The target was a non-specific protein-tyrosine kinase from Bacillaceae, or possibly one domain of it. Its binding site consisted of a largely hydrophobic β-strand edge and the helices and loops around it.

Target sequence: MRCLLSYTNPYSSIAEQYRSTRTNLYFLTKKSGKKILLVTSPKKGAGKTTTLINLAISMVKGNERVLIIDANFRNPSLHTILKLQNRTGLIDVLKGDYSYENVVQQTYIIGLEVLTSGDTRTSALEELGTNKMTELLNRISTSYDTVLIDAPSVLEAAEARFLASKSDGVILITNRFVTKIEEIAKTQKALEVAKATIIGVVLNEKNNSFLEEYFF

Starting minibinder, 68 residues: MKKIKFDDKNYIVIFIEFLDAQVFLKKDEDGLYHLLVNYKGKEKYKVFKSLAEVYEYLLELYDEIKKQ

Structure prediction before any mutation:
């Protein structure tokens, strides 16, 4: 339920907050040509994937064509949340077995498409750091208004920094009850080394781990 | 110090779940963070050396607003 708040109850006050955030991001990125946005967190438990989906829905309602890429190979979840197939996905495109156009899936939300991770149980995380990923992102960016990359946590997964270096900007997801101040400092330093720019910060208020309140 | 112009460069979009406030953040050329918060017609303007300090302030501000 919480992951789809912007879709199921588009007139709630939280949906208004997502709409305002989307508008501000649109004006920030429009003139600079920034299309590829990495969504990550310092550590797990900040509500990263929920926030990403709600933001994507808000962008679609703002008449953007949006692609979400599941690059969280350690714990891919978009296919489960959005009820999509995950037999083939990003990893298969990076290996050269498929073009992304044949693997991207439409969701039930018109204007929102997803490139799932694929079966990552047998795959090396190194694929995300290759020139193949850079080339793929360049091709994808010509077909969408915004590309959101669902990335693993910066302090818990080294590949998050590689992904950040390939993005046009980073949206950092934090949580009032989970994210420590020192983790913000460490995360910013790690992203600076990757020459990645934080363009947005989300501060989530609810501690969803106590409520067991996830997507549904 | 109120040397702030919010344009489309070096602006950091701030979203605080369930807080009805306008929050603007900009990093200047010296690396300082300029924070402007508008809540119920009141303006607060602060300058910080780091994003971590901004984050700490936002947590404190959130707590203060929720006690009202």
């Amino acid at each position: 339920m919480r992951c789809l708040l912007s879709y199921t109850n588009p007139y709630s006050s939280i949906a208004e907050q997502y709409r305002s955030t989307r508008t501000n991001l649109y004006f920030l990125t429009k003139k600079s040509g920034k299309k590829i946005l990495l969504v990550t967190s310092p550590k797990k438990g900040a509500g990263k994937t929920t926030t990403l989906i709600n933001l994507a829905i808000s962008m679609v309602k703002g008449n953007e064509r949006v692609l979400i890429i599941d690059a969280n190979f350690r714990n891919p979840s978009l296919h489960t949340i959005l009820k999509l197939q995950n037999r083939t996905g990003l990893i298969d495109v990076l290996k050269g077995d498929y073009s992304y156009e044949n693997v991207v899936q439409q969701t039930y939300i018109i204007g929102l498409e997803v490139l799932t991770s694929g079966d990552t149980r047998t795959s090396a995380l190194e694929e995300l750091g290759t020139n193949k990923m850079t080339e793929l992102l360049n091709r994808i960016s010509t077909s969408y208004d915004t590309v959101l990359i669902d990335a693993p946590s910066v302090l818990e997964a080294a590949e998050a920094r590689f992904l950040a270096s390939k993005s046009d900007g980073v949206i950092l997801i934090t949580n009032r009850f989970v994210t420590k101040i020192e983790e913000i400092a460490k995360t910013q330093k790690a992203l600076e080394v990757a020459k990645a720019t934080i363009i947005g910060v989300v501060l989530n208020e609810k501690n969803n781990s106590f409520l067991e309140e996830y997507f549904f | 110090m109120k040397k702030i112009k919010f344009d489309d460069k070096n602006y950091i979009v701030i979203f605080i779940e369930f807080l009805d406030a306008q929050v603007f953040l900009k990093k200047d050329e010296d690396g300082l963070y300029h924070l402007l918060v508008n809540y119920k017609g009141k303006e607060k303007y602060k300058v910080f050396k780091s994003l971590a300090e901004v984050y700490e302030y936002l947590l404190e501000l959130y707590d203060e607003i929720k006690k009202q």

The binder's first strand paired with target residues I199 to L203, while its helix lay across target R176, I181 and I184. Nothing was assayed, so every structure and effect on binding described here was a model's prediction. Each trial mutated the working design, meaning the best one found up to that point.

## Trial 1: position 15

The first mutation was F to G at position 15, in the pairing strand, where the ring had rested against target I14, Q17, Y18, T21 and V202. It seemed to diminish predicted affinity greatly and was dropped. Glycine kept the backbone hydrogen bonds to target V201 and L203 but none of the packing, suggesting that strand pairing needed a side chain's support here.

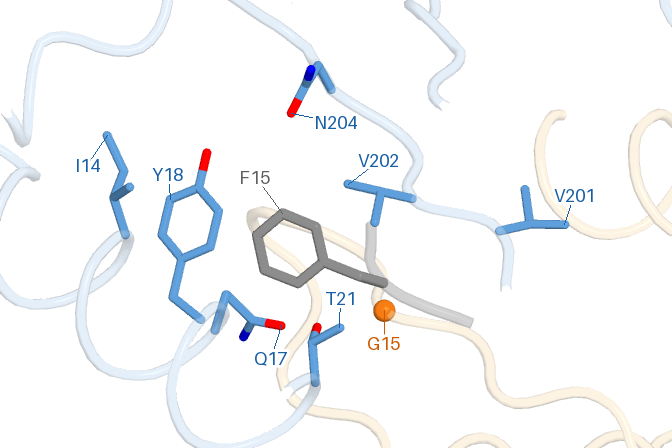
F to G at position 15, with the old side chain gray, the new residue orange and target residues including Y18, T21 and V202 blue. Each close-up shows one of several predicted models, with close polar atoms joined by dashes; the text counts only contacts that most of the models share.

## Trial 2: position 63

D to Q at position 63 replaced a helix residue that formed a salt bridge with target R176. This binder was predicted to underperform the working design and was set aside. Neutral glutamine only grazed the arginine, so the loss of charge pairing was the likely cause.

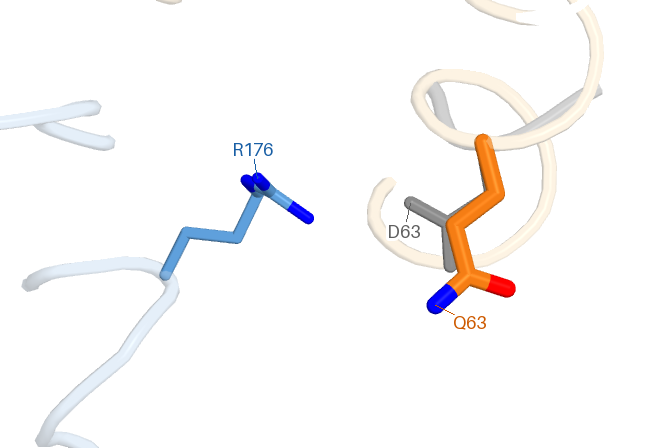
D to Q at position 63, beside target R176.

## Trial 3: positions 15 and 18

F to W at position 15 came with F to L at position 18. Binder F15 had nestled by target Y18, T21 and V202, and binder F18, in the following loop, against target I14, E205 and K206. The pair was likely a large setback for modelled binding and was discarded. Both new residues merely brushed target Q17. Tryptophan may have been too bulky to let the strands pair, but neither mutation was tried alone.

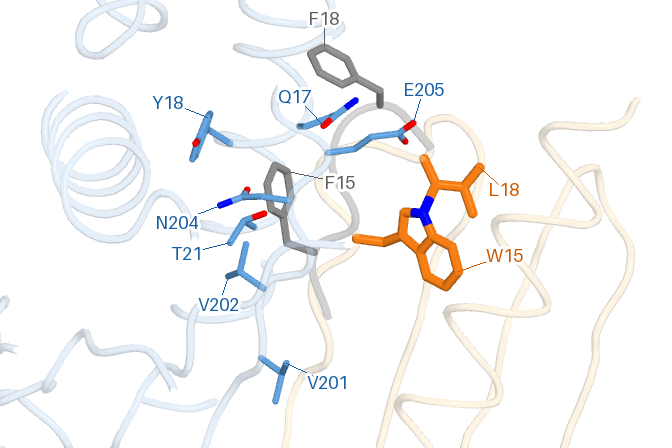
F to W at position 15 and F to L at position 18, with target Q17, Y18, V202 and E205.

## Trial 4: positions 17 and 55

E to Y at position 17 was combined with Y to L at position 55. Binder E17 had hydrogen-bonded to the backbone of target L203 and E205, while binder Y55 reached from the helix to target T174, T179, I181, I184 and L203. In the model, this variant engaged the target far less strongly than the working design did, and it was rejected. The binder shifted, position 17 lost those hydrogen bonds, and the leucine touched only target I184 and V201. Either mutation could have contributed.

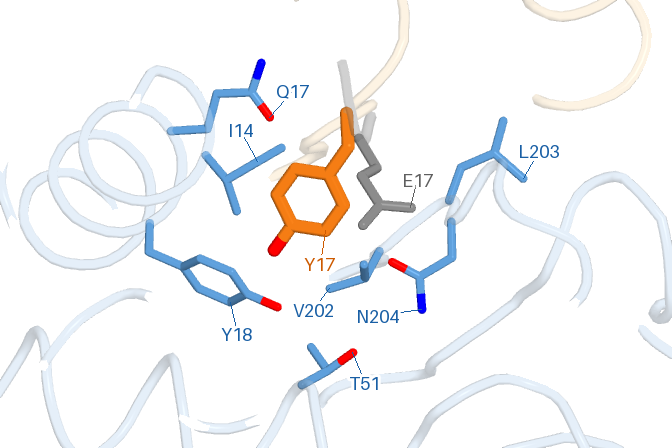
E to Y at position 17, near target Q17, L203 and N204.

## Trial 5: position 56

E to Q at position 56 neutralized a helix residue lying against target I181. The computed verdict for binding was essentially no change, so the glutamate stayed. Glutamine made the same contact, which probably depended on the side chain's shape more than its charge.

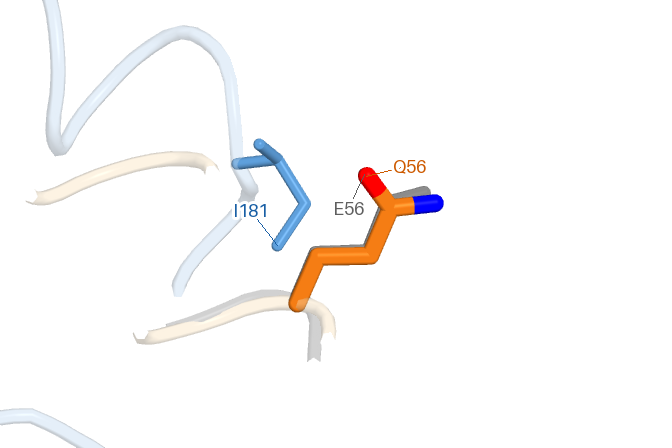
E to Q at position 56, beside target I181.

## Trial 6: position 17

E to Y at position 17 was now made alone, replacing the residue that bonded to target L203 and E205 and touched N204. This binder was predicted to engage the target far less tightly than the working design and was dropped. Tyrosine contacted target I14, Y18 and N204, but both hydrogen bonds disappeared, as did one between binder I16 and target Q17. Accommodating the ring probably pulled the end of the strand out of place.

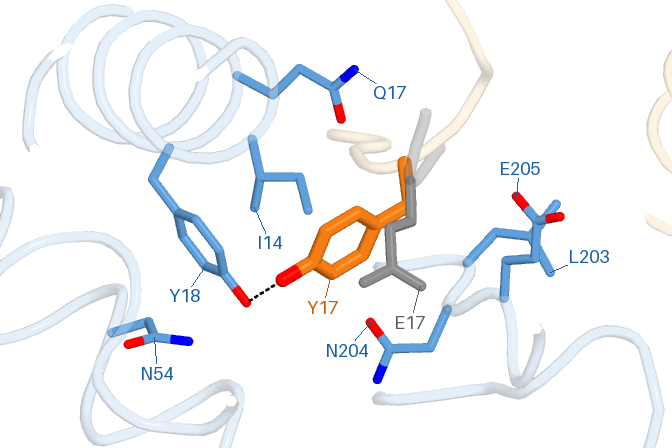
E to Y at position 17, among target I14, Y18, L203 and N204.

## Trial 7: position 18

F to G at position 18 removed the loop ring that lay against target I14, E205 and K206. It seemed to enhance predicted affinity and entered the working design. Glycine gave up that packing but retained the backbone hydrogen bond to target Q17. The contacts did not explain the gain, though a smaller residue may have let the loop settle with less strain.

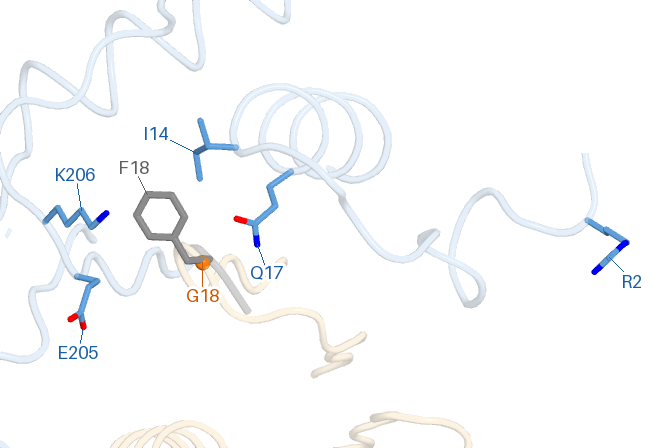
F to G at position 18, with target I14, Q17, E205 and K206.

## Trial 8: positions 13 and 20

V to E at position 13 accompanied D to I at position 20. Binder V13 had paired with target I199 and V201 while touching T21, N24 and L25, and binder D20 had touched target P10. The resulting binder was predicted to underperform the working design badly and was discarded. It could not be placed reliably on the target, leaving its contacts unknown. Burying a charge at position 13 was a plausible cause, although the two mutations were never separated.

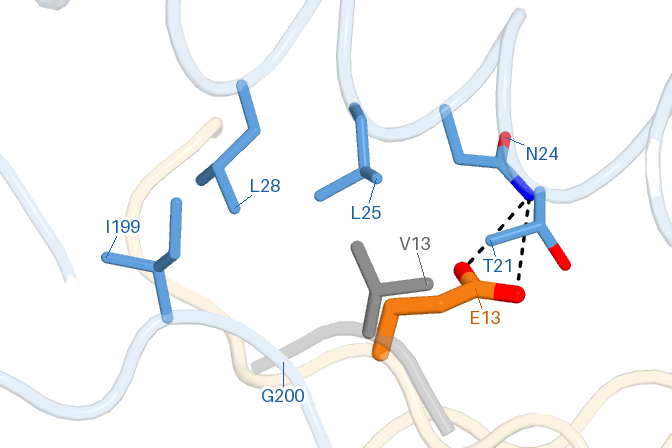
V to E at position 13, with target T21, N24, L25 and I199.

## Trial 9: position 62

Y to L at position 62 replaced a helix residue that touched target R176 and hydrogen-bonded to target E205. It was likely a wash for predicted binding and was not kept. Leucine met target R176 and L203, while binder K66 formed a salt bridge with target E205 but also approached the like charge of R176. These gains and losses may have cancelled.

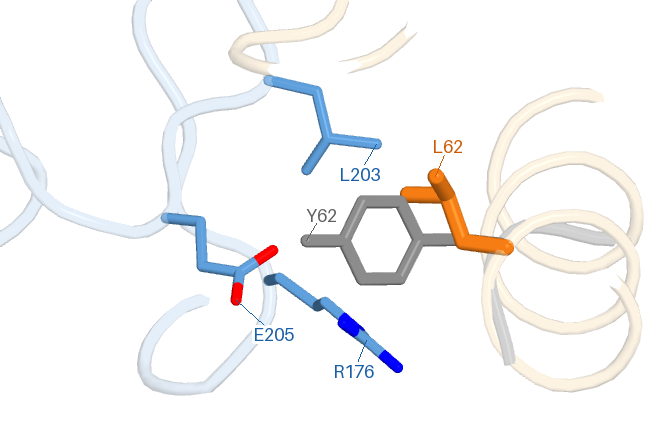
Y to L at position 62, near target R176, L203 and E205.

## Trial 10: positions 17 and 51

E to Q at position 17 came with L to F at position 51. Binder E17 had bonded to the backbone of target L203, E205 and K206, and binder L51, in the helix, had touched only target I184. In the model, this variant engaged the target more strongly than the working design did, and both mutations were carried forward.

Glutamine preserved the bonds to target L203 and E205, and phenylalanine spanned target I184, Q188 and V201. Binder Q22 and F24 also gained contact with target N24. Fuller hydrophobic packing may have helped, but neither mutation could be credited alone.

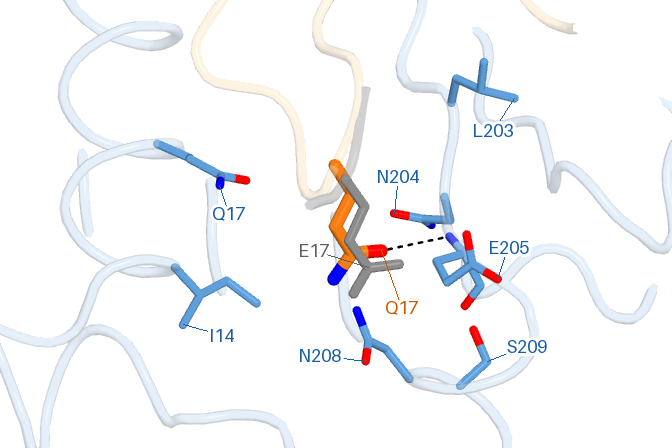
E to Q at position 17, alongside target L203, N204 and E205.

## Trial 11: positions 9 and 62

K to G at position 9 was paired with Y to L at position 62. The loop lysine had leaned on target L28, and the tyrosine had contacted target R176 and E205. The predicted verdict was little change, and neither was adopted. Glycine hardly reached target L28, suggesting that the lysine's contact was dispensable. Leucine stayed against target R176, and binder K66 again paired with target E205.

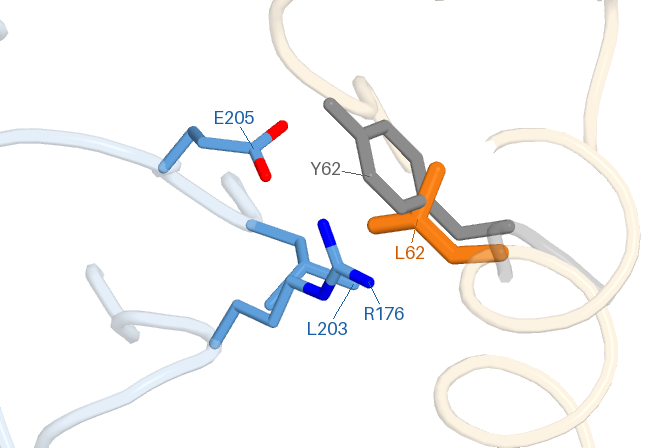
Y to L at position 62, with target R176, L203 and E205.

## Trial 12: positions 15 and 51

F to H at position 15 came with F to V at position 51. The first ring had touched target Q17, Y18, T21 and V202, and the second target I184, Q188 and V201. This binder was computed to engage the target about as tightly as the working design, which stood. Histidine kept the ring's contacts and added a hydrogen bond to target T21, while valine traded target V201 for A185. Both may have been tolerated, or one may have offset the other.

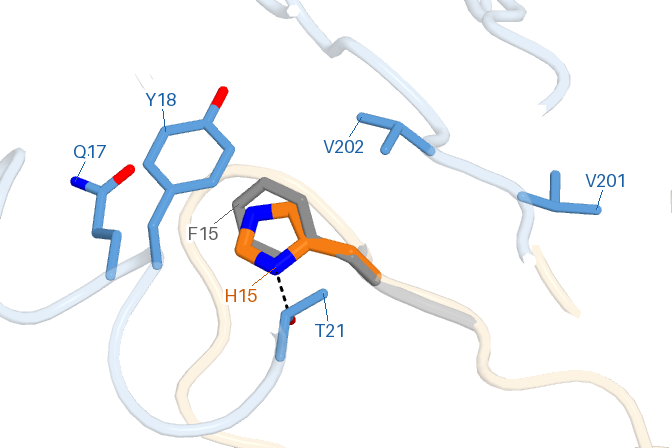
F to H at position 15, among target Q17, Y18, T21 and V202.

## Trial 13: position 62

Y to L at position 62 was tried alone on the updated working design, where the tyrosine contacted target R176 and E205. It seemed to leave predicted affinity intact and was not retained. Leucine still touched target R176, and the salt bridge from binder K66 to target E205 perhaps made up for the lost hydrogen bond.

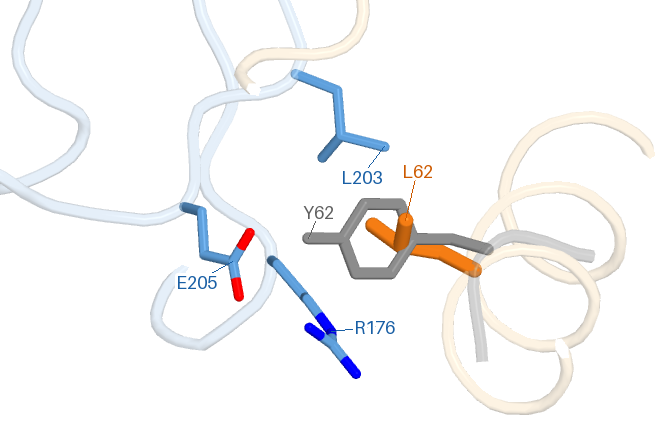
Y to L at position 62, beside target R176, L203 and E205.

## Trial 14: positions 12 and 15

I to T at position 12 accompanied F to I at position 15. Binder I12 had lain along target I198, I199 and G200, and binder F15 against target Q17, Y18, T21 and V202. This binder roughly matched the working design in predicted binding and did not replace it. Threonine kept the packing and hydrogen-bonded to the backbone of target I198. The new isoleucine touched target N24 and V202 with strand pairing intact, perhaps because β-branched residues suit strands.

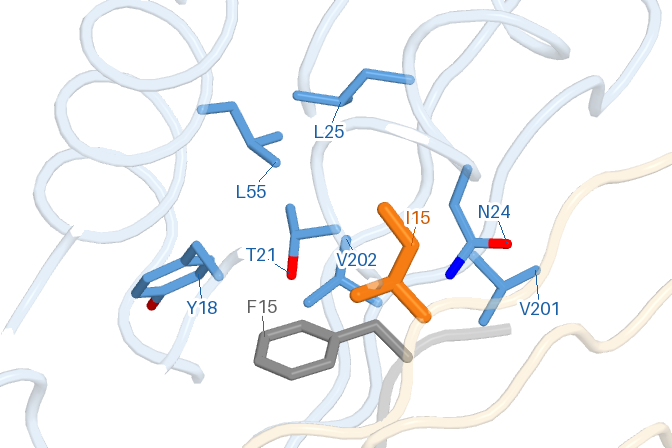
F to I at position 15, with target T21, N24, V201 and V202.

## Trial 15: position 15

F to I at position 15 was then isolated, removing the ring from beside target Q17, Y18 and T21. It was likely a wash for modelled binding, and phenylalanine stayed. Isoleucine again met target N24 and V202 and kept the backbone bonds. An aromatic ring thus appeared unnecessary, and the previous trial's threonine had apparently added little.

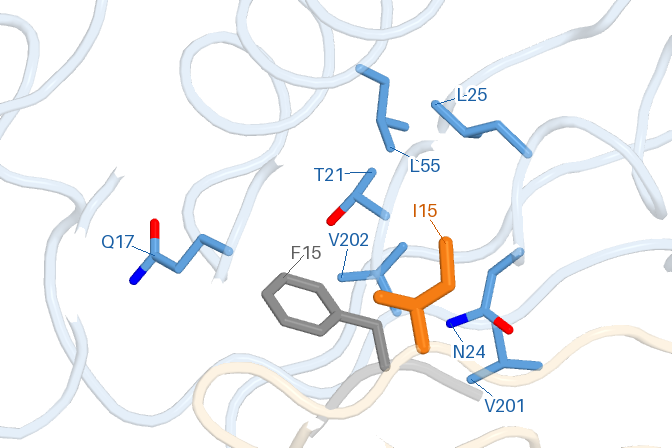
F to I at position 15, near target Q17, T21, N24 and V202.

## Trial 16: position 11

Y to F at position 11 removed the hydroxyl from a loop residue resting on target L28. In the model, this variant engaged the target about as strongly as the working design did, and it was not adopted. Phenylalanine kept that contact and added target L4, suggesting that neither the hydroxyl nor the extra contact mattered much.

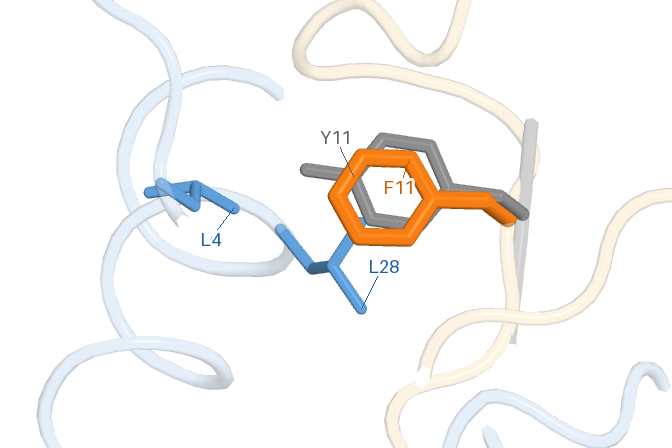
Y to F at position 11, with target L4 and L28.

## Trial 17: position 51

F to Y at position 51 added a hydroxyl to the ring spanning target I184, Q188 and V201. The computed verdict for binding was impairment, so phenylalanine remained. Tyrosine kept target I184 and Q188 but lost V201. Its hydroxyl, costly to bury without a hydrogen-bond partner, probably suited this hydrophobic patch poorly.

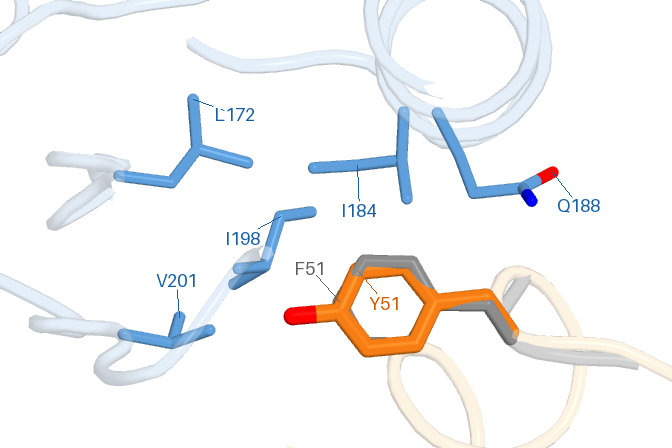
F to Y at position 51, among target L172, I184, Q188 and V201.

## Trial 18: position 18

G to S at position 18 added a small side chain where the backbone bonded to target Q17. This binder was predicted to engage the target about as tightly as the working design, so glycine stayed. Serine kept that bond and added one to target E205. Small size therefore seemed more relevant here than glycine's unusual flexibility.

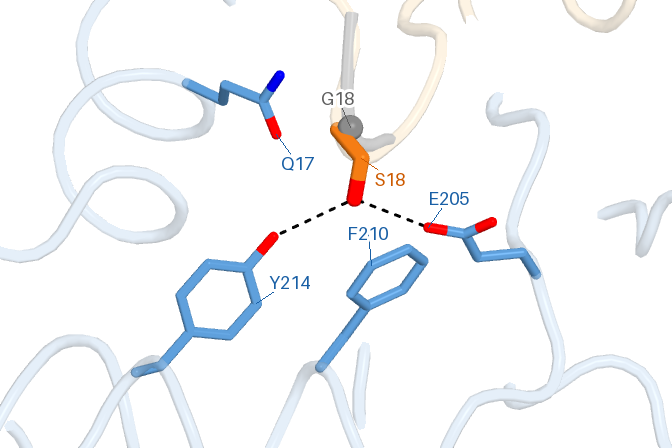
G to S at position 18, near target Q17 and E205.

## The final design and the target's preferences

The best design came from trial 10 and was predicted to bind better than the start. It carried E to Q at position 17, F to G at position 18 and L to F at position 51.

Final sequence: MKKIKFDDKNYIVIFIQGLDAQVFLKKDEDGLYHLLVNYKGKEKYKVFKSFAEVYEYLLELYDEIKKQ

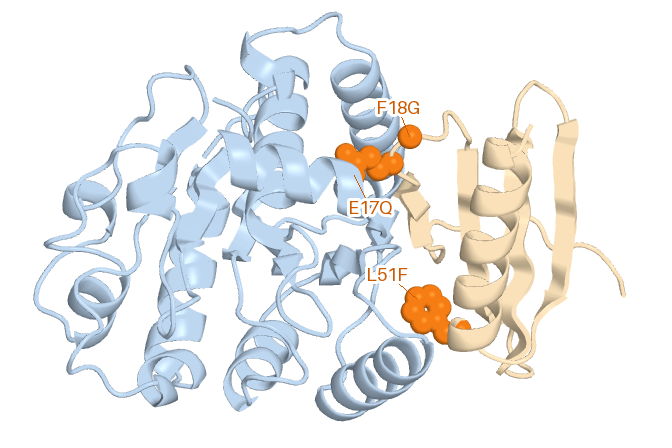
The whole final complex, with the target pale blue, the binder pale orange and side chains that differ from the start as orange spheres.

The predictions favored a binder whose positions 13, 15 and 17 paired through the backbone with target I199, V201 and L203. Position 15 needed a side chain that packed against target V202: phenylalanine or isoleucine served, as did histidine in a double mutant. Glutamine or glutamate at position 17 preserved the end of the pairing, and position 18 did best with glycine or serine.

On the binder's helix, the favored arrangement had a hydrophobic residue such as phenylalanine at 51 against target I184 and V201, tyrosine at 55 among target T174, I181 and L203, and a negative charge at 63 facing target R176. Binder positions 9, 11, 12, 56 and 62 tolerated the mutations tried without gaining from them.

The predictions argued against glycine at binder position 15, tyrosine at 17 or 51, and neutral glutamine at 63. They also cast doubt on glutamate at 13, tryptophan at 15, isoleucine at 20 and leucine at 18 or 55, although each appeared only alongside another mutation.